Target, DUF669 domain-containing protein: MTEERAFSWDDEFTEVEDSFQIVPPGDYDFTIVDFERAHFDGSDKMPPCPMAKLTYEVQTPDGTKGRIRQNLFLHSKSEWQLTNFACAVGMMQRGDGHFRIAWNQLIGATGRMQVSVRKYNGKDYNDVKRFYDKTAAPKLHSRRVSRRSVLLTHRGRSK

Starting minibinder: DTELIYQYAGGLDYENQFIFGEVMDKLKEMGLIERVLDYLLDNYDDYSEEKIKEIFRRAIRKAMGNEISDEEIEEIANVFYDALMELVEEEQ

Here is the predicted structure of the unmutated complex.
């Protein structure tokens, strides 16, 4: 597998597959590498609805690649997750009130996420822990100039 | 203030996304989520991680009654805790 060699015309060739591994928990830039429209048949907790099946690719600084899968449910009870996703890929900025997802433009879209590791049936998998907004609001970089910020001079239990 | 909670919820299993939305709707309707967050932002140093999660678990149970399992409450309280800790870091 690691050997570099020329092939002959009669050689049997092996389909090349990308080598994906579990990456450590942490923050990663991601690229959407697959998107599929699907249907969720429902469960005890959630009614049937349309579902987007997404595959994200991340890479560690040393070049190890990981793939993370996620389903997005097109249902009003999960609209908060669609909002997170849209903000992560730059199709919404929080505060806009309304948004659309350009489903046909998703492959190749980028963003940033926190990745975790979950065990299932004795195997480890990477999962999305959270998204980061592509255009972070400036108030995330400011010291809070709120009632809480005023309390900095009185910080302690006795407030 | 609750926007970060939604962001941290992004990793919930699909079967818990519906109940999470219901929890947030009820806690917001009660005004309870803001009060609990404001209290903990001022007082987090006085409590262990487990005690903070217990405060969140009690708030969730108050909003949902018997409509939520202990396992669901635990997972959602972990989301609230993660969001709180990021808010604490933003305030220094």
């Amino acid at each position: 597998m690691t050997e570099e060699r020329a092939f002959s015309w009669d050689d049997e060739f092996t389909e090349v597959e990308d080598s994906f591994q579990i990456v450590p928990p942490g923050d990663y830039d991601f690229t959407i590498v697959d998107f599929e429209r699907a249907h969720f048949d429902g469960s005890d907790k959630m009614p049937p609805c349309p579902m987007a099946k997404l595959t994200y690719e991340v890479q560690t600084p040393d070049g190890t690649k990981g793939r993370i899968r996620q389903n997005l449910f097109l249902h009003s009870k999960s609209e908060w997750q669609l909002t997170n996703f849209a903000c992560a890929v730059g199709m919404m900025q929080r505060g806009d009130g309304h948004f659309r997802i350009a489903w046909n433009q998703l492959i190749g879209a980028t963003g940033r996420m926190q990745v975790s590791v979950r065990k299932y049936n004795g195997k480890d998998y990477n999962d999305v822990k959270r998204f980061y907004d592509k255009t972070a609001a400036p108030k995330l970089h400011s010291r809070r100039v709120s009632r809480r910020s005023v309390l900095l001079t009185h910080r302690g239990r006795s407030k | 203030d609750t926007e970060l909670i939604y962001q941290y919820a992004g990793g919930l299993d699909y079967e818990n996304q519906f109940i999470f939305g219901e929890v947030m709707d009820k806690l917001k309707e009660m005004g309870l989520i803001e009060r609990v967050l404001d209290y903990l932002l001022d007082n987090y140093d006085d409590y262990s991680e487990e005690k903070i999660k217990e405060i969140f678990r009690r708030a969730i149970r108050k909003a949902m009654g018997n409509e939520i399992s202990d396992e669901e409450i635990e997972e959602i309280a972990n989301v609230f805790y993660d969001a709180l800790m990021e808010l604490v870091e933003e305030e220094q």

Every structure and binding effect here is a computational prediction, and none was measured by experiment.

## Step 1: position 45

Q: The binder's Asp45, in helix 3, has no steady contact with the target. Does glutamate in its place help or hurt binding?

A: Neither, by prediction. The longer side chain forms a salt bridge with the target's Arg148, but such exposed pairs often gain little over contact with water. The starting design remains the parent, the design we build on and compare against.

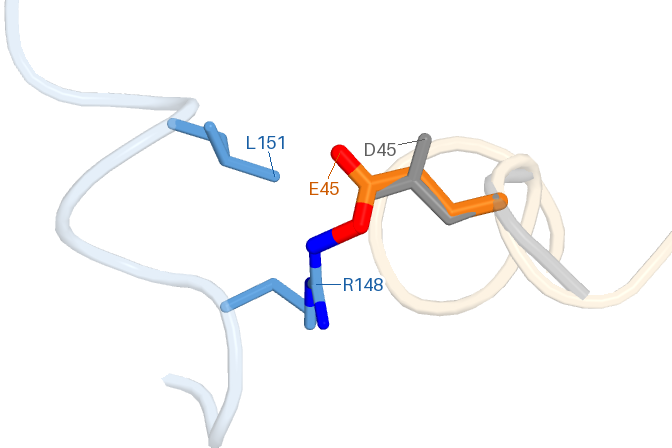
Glutamate in place of Asp45 near the target's Arg148 and Leu151, with the old side chain gray (overlaid on the new pose), the new one orange and target residues blue. Each close-up shows one of several predicted models, with close polar atoms joined by dashes; some don't hold up in repeat predictions, and the text doesn't count them.

## Step 2: position 41

Q: Leu41, also in helix 3, has no lasting hold on the target. Glutamate in its place: good idea or bad?

A: Neither, really; predicted binding holds steady. Glu41 only grazes the target's Arg147 and Arg148, probably too loosely for the opposite charges to matter. The parent stays.

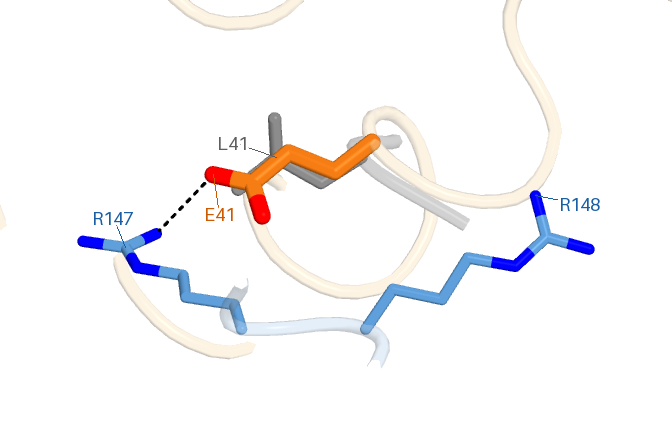
Glutamate in place of Leu41, with the target's Arg147 and Arg148.

## Step 3: positions 42 and 86

Q: Asp42 makes no steady contact, while Glu86 in helix 5 forms a salt bridge with the target's Arg130. With serine in place of Asp42 and tryptophan in place of Glu86, how would the binder fare?

A: Likely worse than the parent, which we keep. The binder cannot be placed reliably. Losing the charge that pairs with Arg130 is a plausible cause, though either substitution could be responsible.

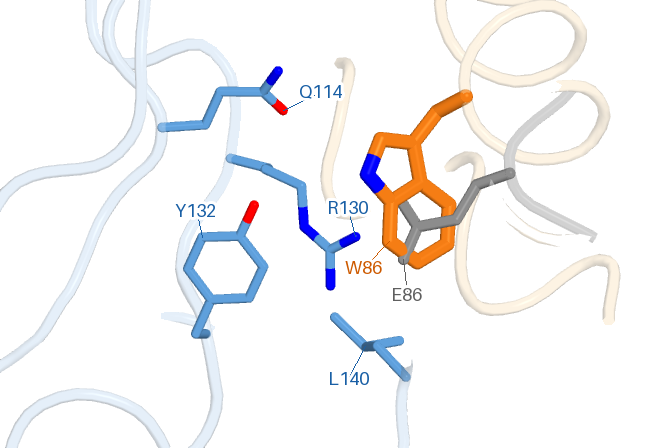
Tryptophan in place of Glu86, with the target's Gln114, Arg130, Tyr132 and Leu140.

## Step 4: positions 7 and 15

Q: Gln7 in helix 1 rests against the target's Arg94 and hydrogen-bonds to its Arg130; Glu15 brushes the target's Lys45. True or false: phenylalanine in place of Gln7, with threonine in place of Glu15, boosts affinity.

A: False; predicted affinity falls sharply, and the binding arrangement becomes uncertain. Phenylalanine's ring cannot supply glutamine's hydrogen bond, which may explain this, although Thr15 could contribute. We drop both.

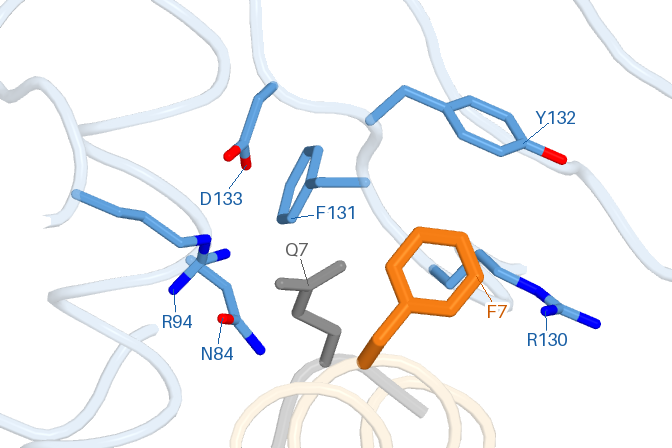
Phenylalanine in place of Gln7, with the target's Asn84, Arg94 and Arg130.

## Step 5: position 14

Q: Tyr14 in helix 2 lies against the target's Phe40 and Phe73. Say whether glutamate in its place hurts or helps.

A: It helps, in the prediction, and gives us a new parent. Glu14 touches the target's Phe73 and hydrogen-bonds to its Asn71, a polar partner that may repay the loss of the ring here. The binder's Phe18 also meets Phe73, but it did so in steps 1 and 2 without benefit.

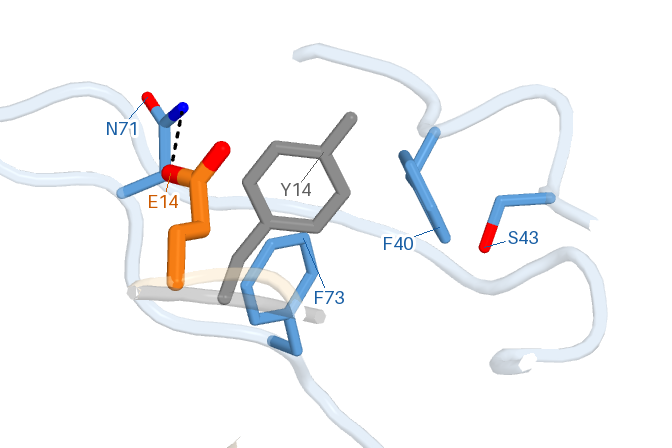
Glutamate in place of Tyr14, with the target's Phe40, Asn71 and Phe73.

## Step 6: positions 21 and 72

Q: Gly21 in helix 2 just reaches the target's Lys77 and Trp80, and Glu72 in helix 5 forms a salt bridge with the target's Lys45. Alanine in place of each: good idea or bad?

A: Good idea; predicted affinity rises, and both are carried forward. Ala21 nestles against Lys77, while Ala72 makes no steady contact. The binder also loses Glu3's contact with the target's Arg94 and Asn16's hydrogen bond to Lys45. Alanine adds a methyl group and favors a helix more than glycine does, which may help, but we cannot divide the credit.

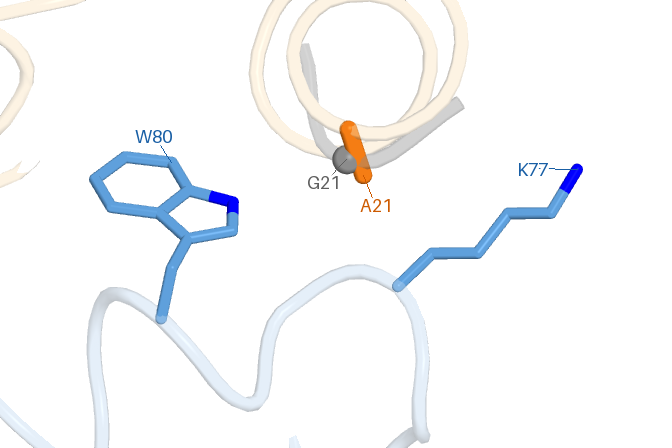
Alanine in place of Gly21, with the target's Lys77 and Trp80.

## Step 7: positions 14 and 38

Q: Glu14 touches the target's Asn71 and Phe73, and Asp38 in helix 3 forms a salt bridge with the target's Arg144. How would the binder fare with tyrosine in place of Glu14 and proline in place of Asp38?

A: Likely better, and this becomes the parent. Pro38 has no steady contact. Tyr14 now sits against the target's Met46, Asn71 and Phe73 and hydrogen-bonds to the Asn71 backbone, which it did not do at the start. Combining ring contact with a polar bond may be the advantage, though proline's share is unknown.

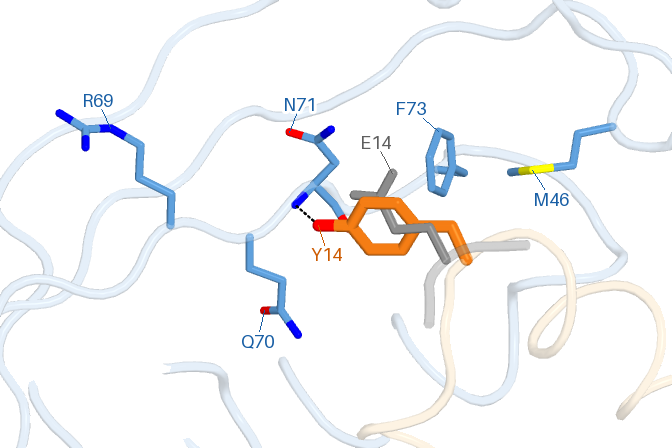
Tyrosine in place of Glu14, with the target's Met46, Asn71 and Phe73.

## Step 8: positions 9 and 92

Q: Ala9 in helix 1 sits against the target's Trp80; the terminal Gln92 has no steady partner. True or false: tryptophan in place of Ala9, with histidine in place of Gln92, strengthens binding.

A: False; predicted binding is far weaker, with no dependable placement of the binder. A space that suits a methyl group may have no room for an indole ring, though His92 is not cleared. Neither is kept.

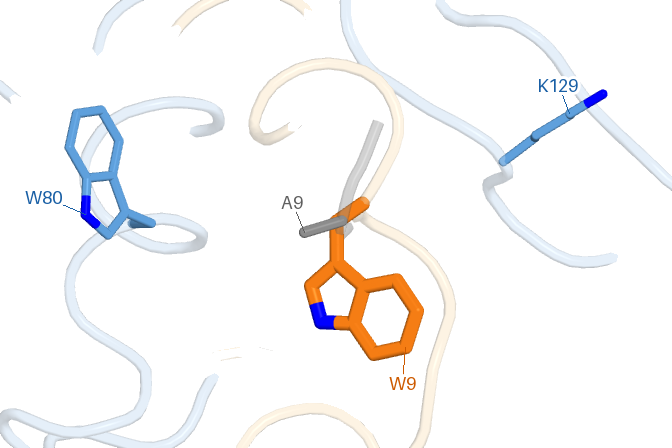
Tryptophan in place of Ala9, with the target's Trp80 and Lys129.

## Step 9: positions 7 and 44

Q: Gln7 contacts the target's Arg94 and Arg130, and Tyr44 in helix 3 skims the target's Leu152. Do tyrosine in place of Gln7 and methionine in place of Tyr44 help or hurt?

A: They are predicted to hurt badly, leaving the complex ill defined, so the parent stands. Tyrosine can hydrogen-bond, yet the outcome echoes step 4. Position 7 may not accommodate a ring, although each test included another substitution.

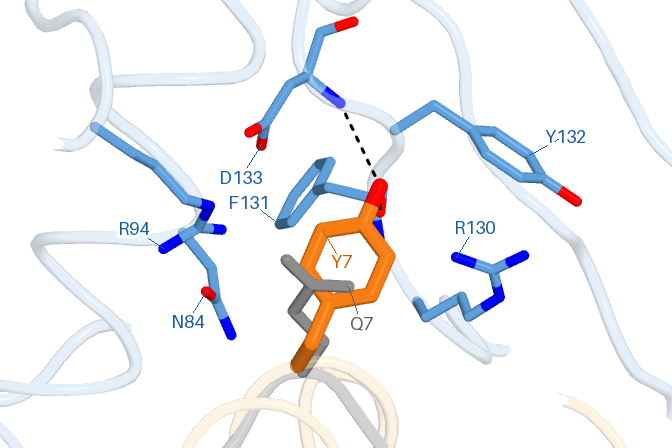
Tyrosine in place of Gln7, with the target's Asn84, Arg94 and Arg130.

## Step 10: positions 14 and 21

Q: Tyr14 engages the target's Met46, Asn71 and Phe73, and Ala21 its Lys77. Glutamine in place of Tyr14 and glycine in place of Ala21: good idea or bad?

A: Bad idea; modelled binding drops steeply, and we discard the pair. The binder shifts. Gln14 hydrogen-bonds to Asn71 and touches Phe73 but misses Met46, while Gly21 only grazes the target. The binder's Glu15 also leaves the target's Lys45. Thinner packing at either substituted site could be the cause.

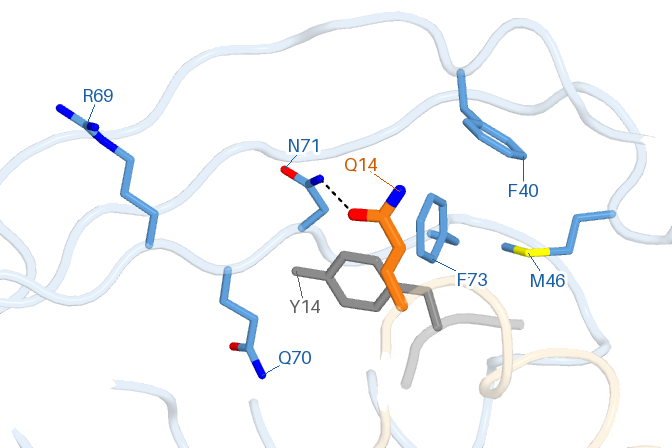
Glutamine in place of Tyr14, with the target's Met46, Asn71 and Phe73.

## Step 11: position 14

Q: Tyr14 both lies against the target and bonds to the backbone of its Asn71. How would histidine in its place compare?

A: Likely far worse, so tyrosine stays. In a shifted pose, His14 still touches the target's Met46 and Phe73 but loses Asn71. A ring alone seems insufficient; histidine may be too short to make the hydrogen bond.

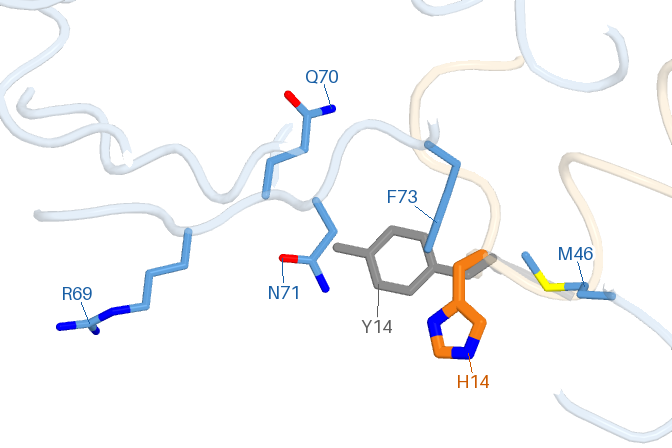
Histidine in place of Tyr14, with the target's Met46, Asn71 and Phe73.

## Step 12: position 22

Q: Glu22 in helix 2 paired with the target's Lys77 at the start but has no steady contact in the parent. True or false: aspartate in its place raises affinity.

A: True; predicted affinity goes up, and we have a new parent. The pose adjusts, and Asp22 forms a salt bridge with Lys77. The charge is unchanged, so the shorter, less flexible side chain probably positions it better.

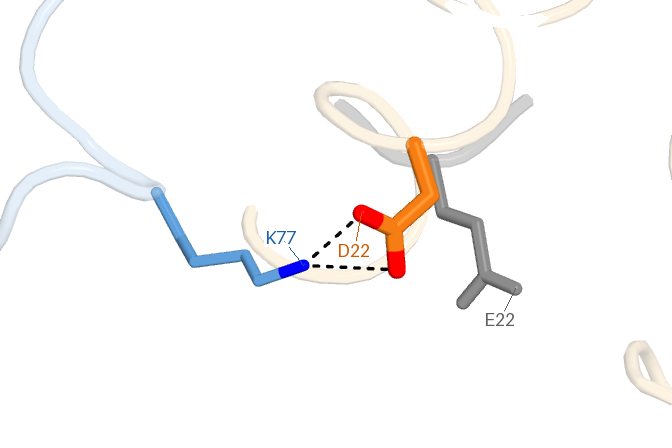
Aspartate in place of Glu22, with the target's Lys77.

## Step 13: position 14

Q: Tyr14 still contacts the target's Met46, Asn71 and Phe73. In this parent, does glutamate in its place hurt or help?

A: It hurts, by prediction, and is set aside. Glu14 holds Asn71 and Phe73 but not Met46, the binder moves, and its Glu15 loses the target's Lys45. Why the reverse of step 5? There, the departing tyrosine lacked the Met46 contact and the Asn71 bond, so there was probably less to lose.

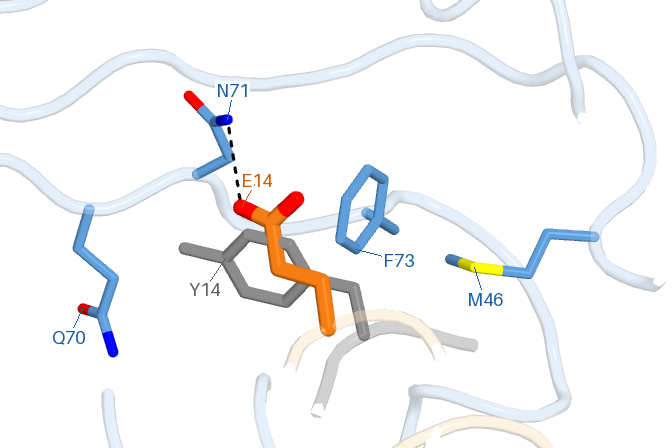
Glutamate in place of Tyr14, with the target's Met46, Asn71 and Phe73.

## Step 14: positions 14 and 45

Q: Tyr14 has those same partners, and the binder's Asp45 has no steady one. Glutamate in place of both: good idea or bad?

A: Bad idea; computed binding drops, and the parent stays. The pose shifts, Glu14 again misses the target's Met46, and Glu45 finds no lasting partner. Given step 13, losing tyrosine is probably explanation enough.

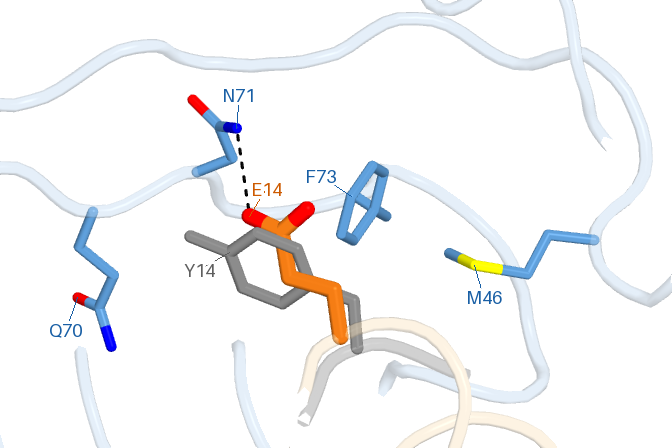
Glutamate in place of Tyr14, with the target's Met46, Gln70, Asn71 and Phe73.

## Step 15: position 45

Q: How would this parent fare with only glutamate in place of Asp45, which has no steady contact?

A: Likely on par, so we keep aspartate. In a shifted pose, Glu45 forms a salt bridge with the target's Arg157. Its partner changes or vanishes from step to step, suggesting a loose pairing of little value.

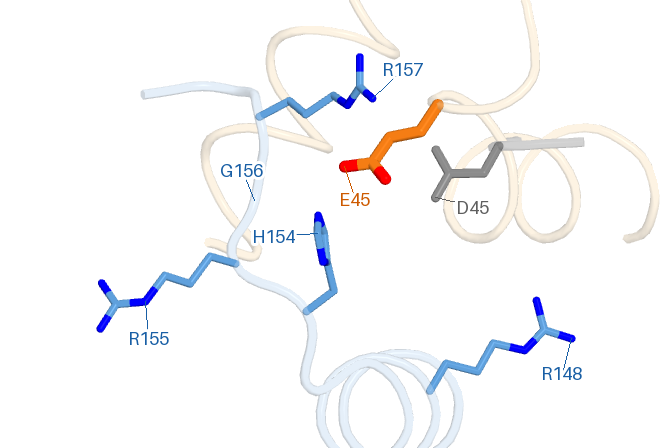
Glutamate in place of Asp45, with the target's Arg148 and Arg157.

## Step 16: position 85

Q: Met85 in helix 5 makes no steady contact with the target. True or false: leucine in its place improves affinity.

A: False; predicted affinity stays level, and the parent is unchanged. The pose moves, but Leu85 gains no lasting contact, so exchanging these similar hydrophobic residues probably matters little.

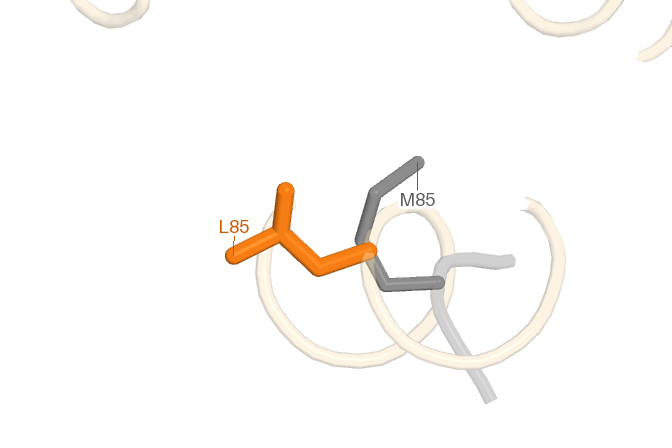
Leucine in place of Met85, with no target residue close enough to draw.

## Step 17: position 17

Q: Gln17 in helix 2 rests on the target's Trp80, with a backbone hydrogen bond between them. Say whether aspartate in its place helps or hurts.

A: It hurts greatly in the prediction and is dropped. Asp17 still touches Trp80 and hydrogen-bonds to the target's Gln81, while the shifted binder's Gly11 and Glu75 reach the target's Arg118. But the backbone bond with Trp80 goes, Tyr14 loses the target's Asn71, and Glu15 loses its Met46. A short, charged side chain seems to draw helix 2 out of position.

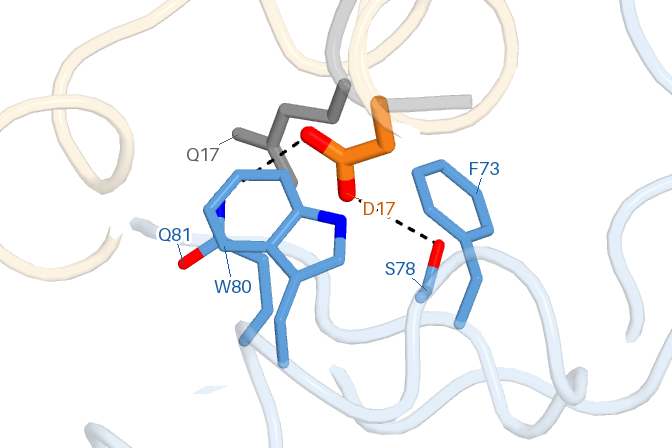
Aspartate in place of Gln17, with the target's Phe73, Ser78, Trp80 and Gln81.

## Step 18: positions 45 and 72

Q: Neither Asp45 nor Ala72 of the binder has a steady target contact. Glutamate in place of each: good idea or bad?

A: Bad idea; predicted binding drops, and neither is kept. Glu45 has no steady partner, while Glu72 regains its salt bridge with the target's Lys45. The pose shifts, and the binder's Glu15 loses that lysine. Since Glu45 alone was neutral in step 15, Glu72 is the likelier cause, perhaps by competing with Glu15.

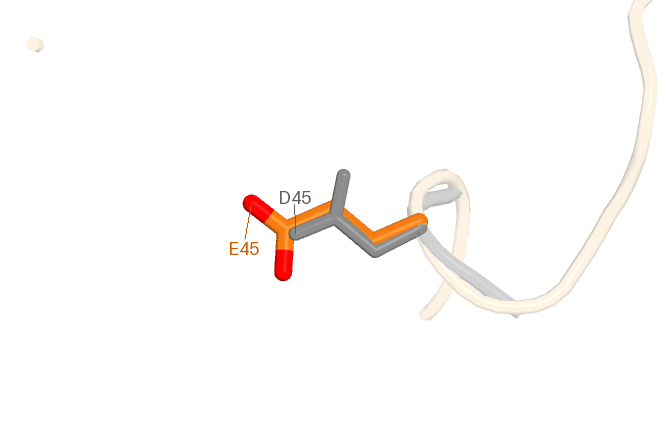
Glutamate in place of Asp45, with the old binder overlaid on the new pose and no target residue close enough to draw.

## What the target wants

The best design is the parent from step 12: DTELIYQYAGGLDYENQFIFADVMDKLKEMGLIERVLPYLLDNYDDYSEEKIKEIFRRAIRKAMGNEISDEAIEEIANVFYDALMELVEEEQ

It carries Ala21, Asp22, Pro38 and Ala72, with Tyr14 restored. It is predicted to bind far better than the starting design, through a confidently modelled interface.

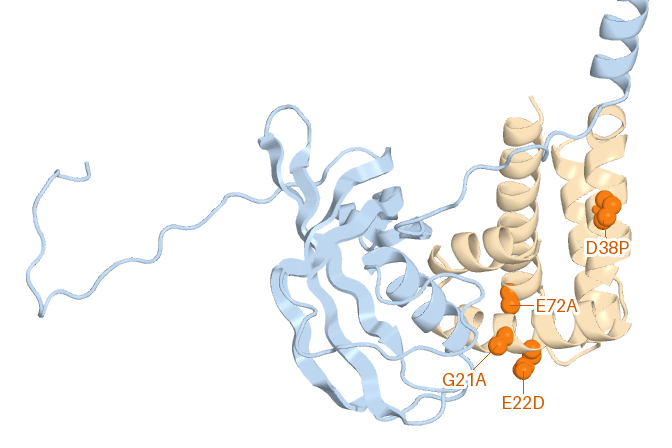
The final complex, with the target pale blue, the binder pale orange and the side chains that differ from the start as orange spheres.

Helices 1 and 2 carry most of the modelled interface. The binder's Tyr6, Ala9, Gln17 and Phe20 gather around the target's Trp80, and Phe18 lies across a patch including its Met46, Phe73 and Lys77. The backbones of Gly10 and Gly11 hydrogen-bond to the target's Gln81 and Lys129. From helix 5, Asp82, Glu86 and Glu90 pair with the target's Lys129, Arg130 and Lys139. Most of these positions were never varied.

In the final setting, the predictions favor tyrosine at 14, which both packs and reaches the target's Asn71 backbone, glutamine at 17, and aspartate at 22 for the target's Lys77. Less certainly, because the substitutions came in pairs, they favor glutamine at 7, alanine at 9, 21 and 72, and an acid at 86.

They argue against histidine at 14, aspartate at 17 and, tentatively, bulky rings at 7, 9 and 86. Nor do they reward every salt bridge: those from binder position 45 bring no predicted gain, and the one from position 72 appears better left out.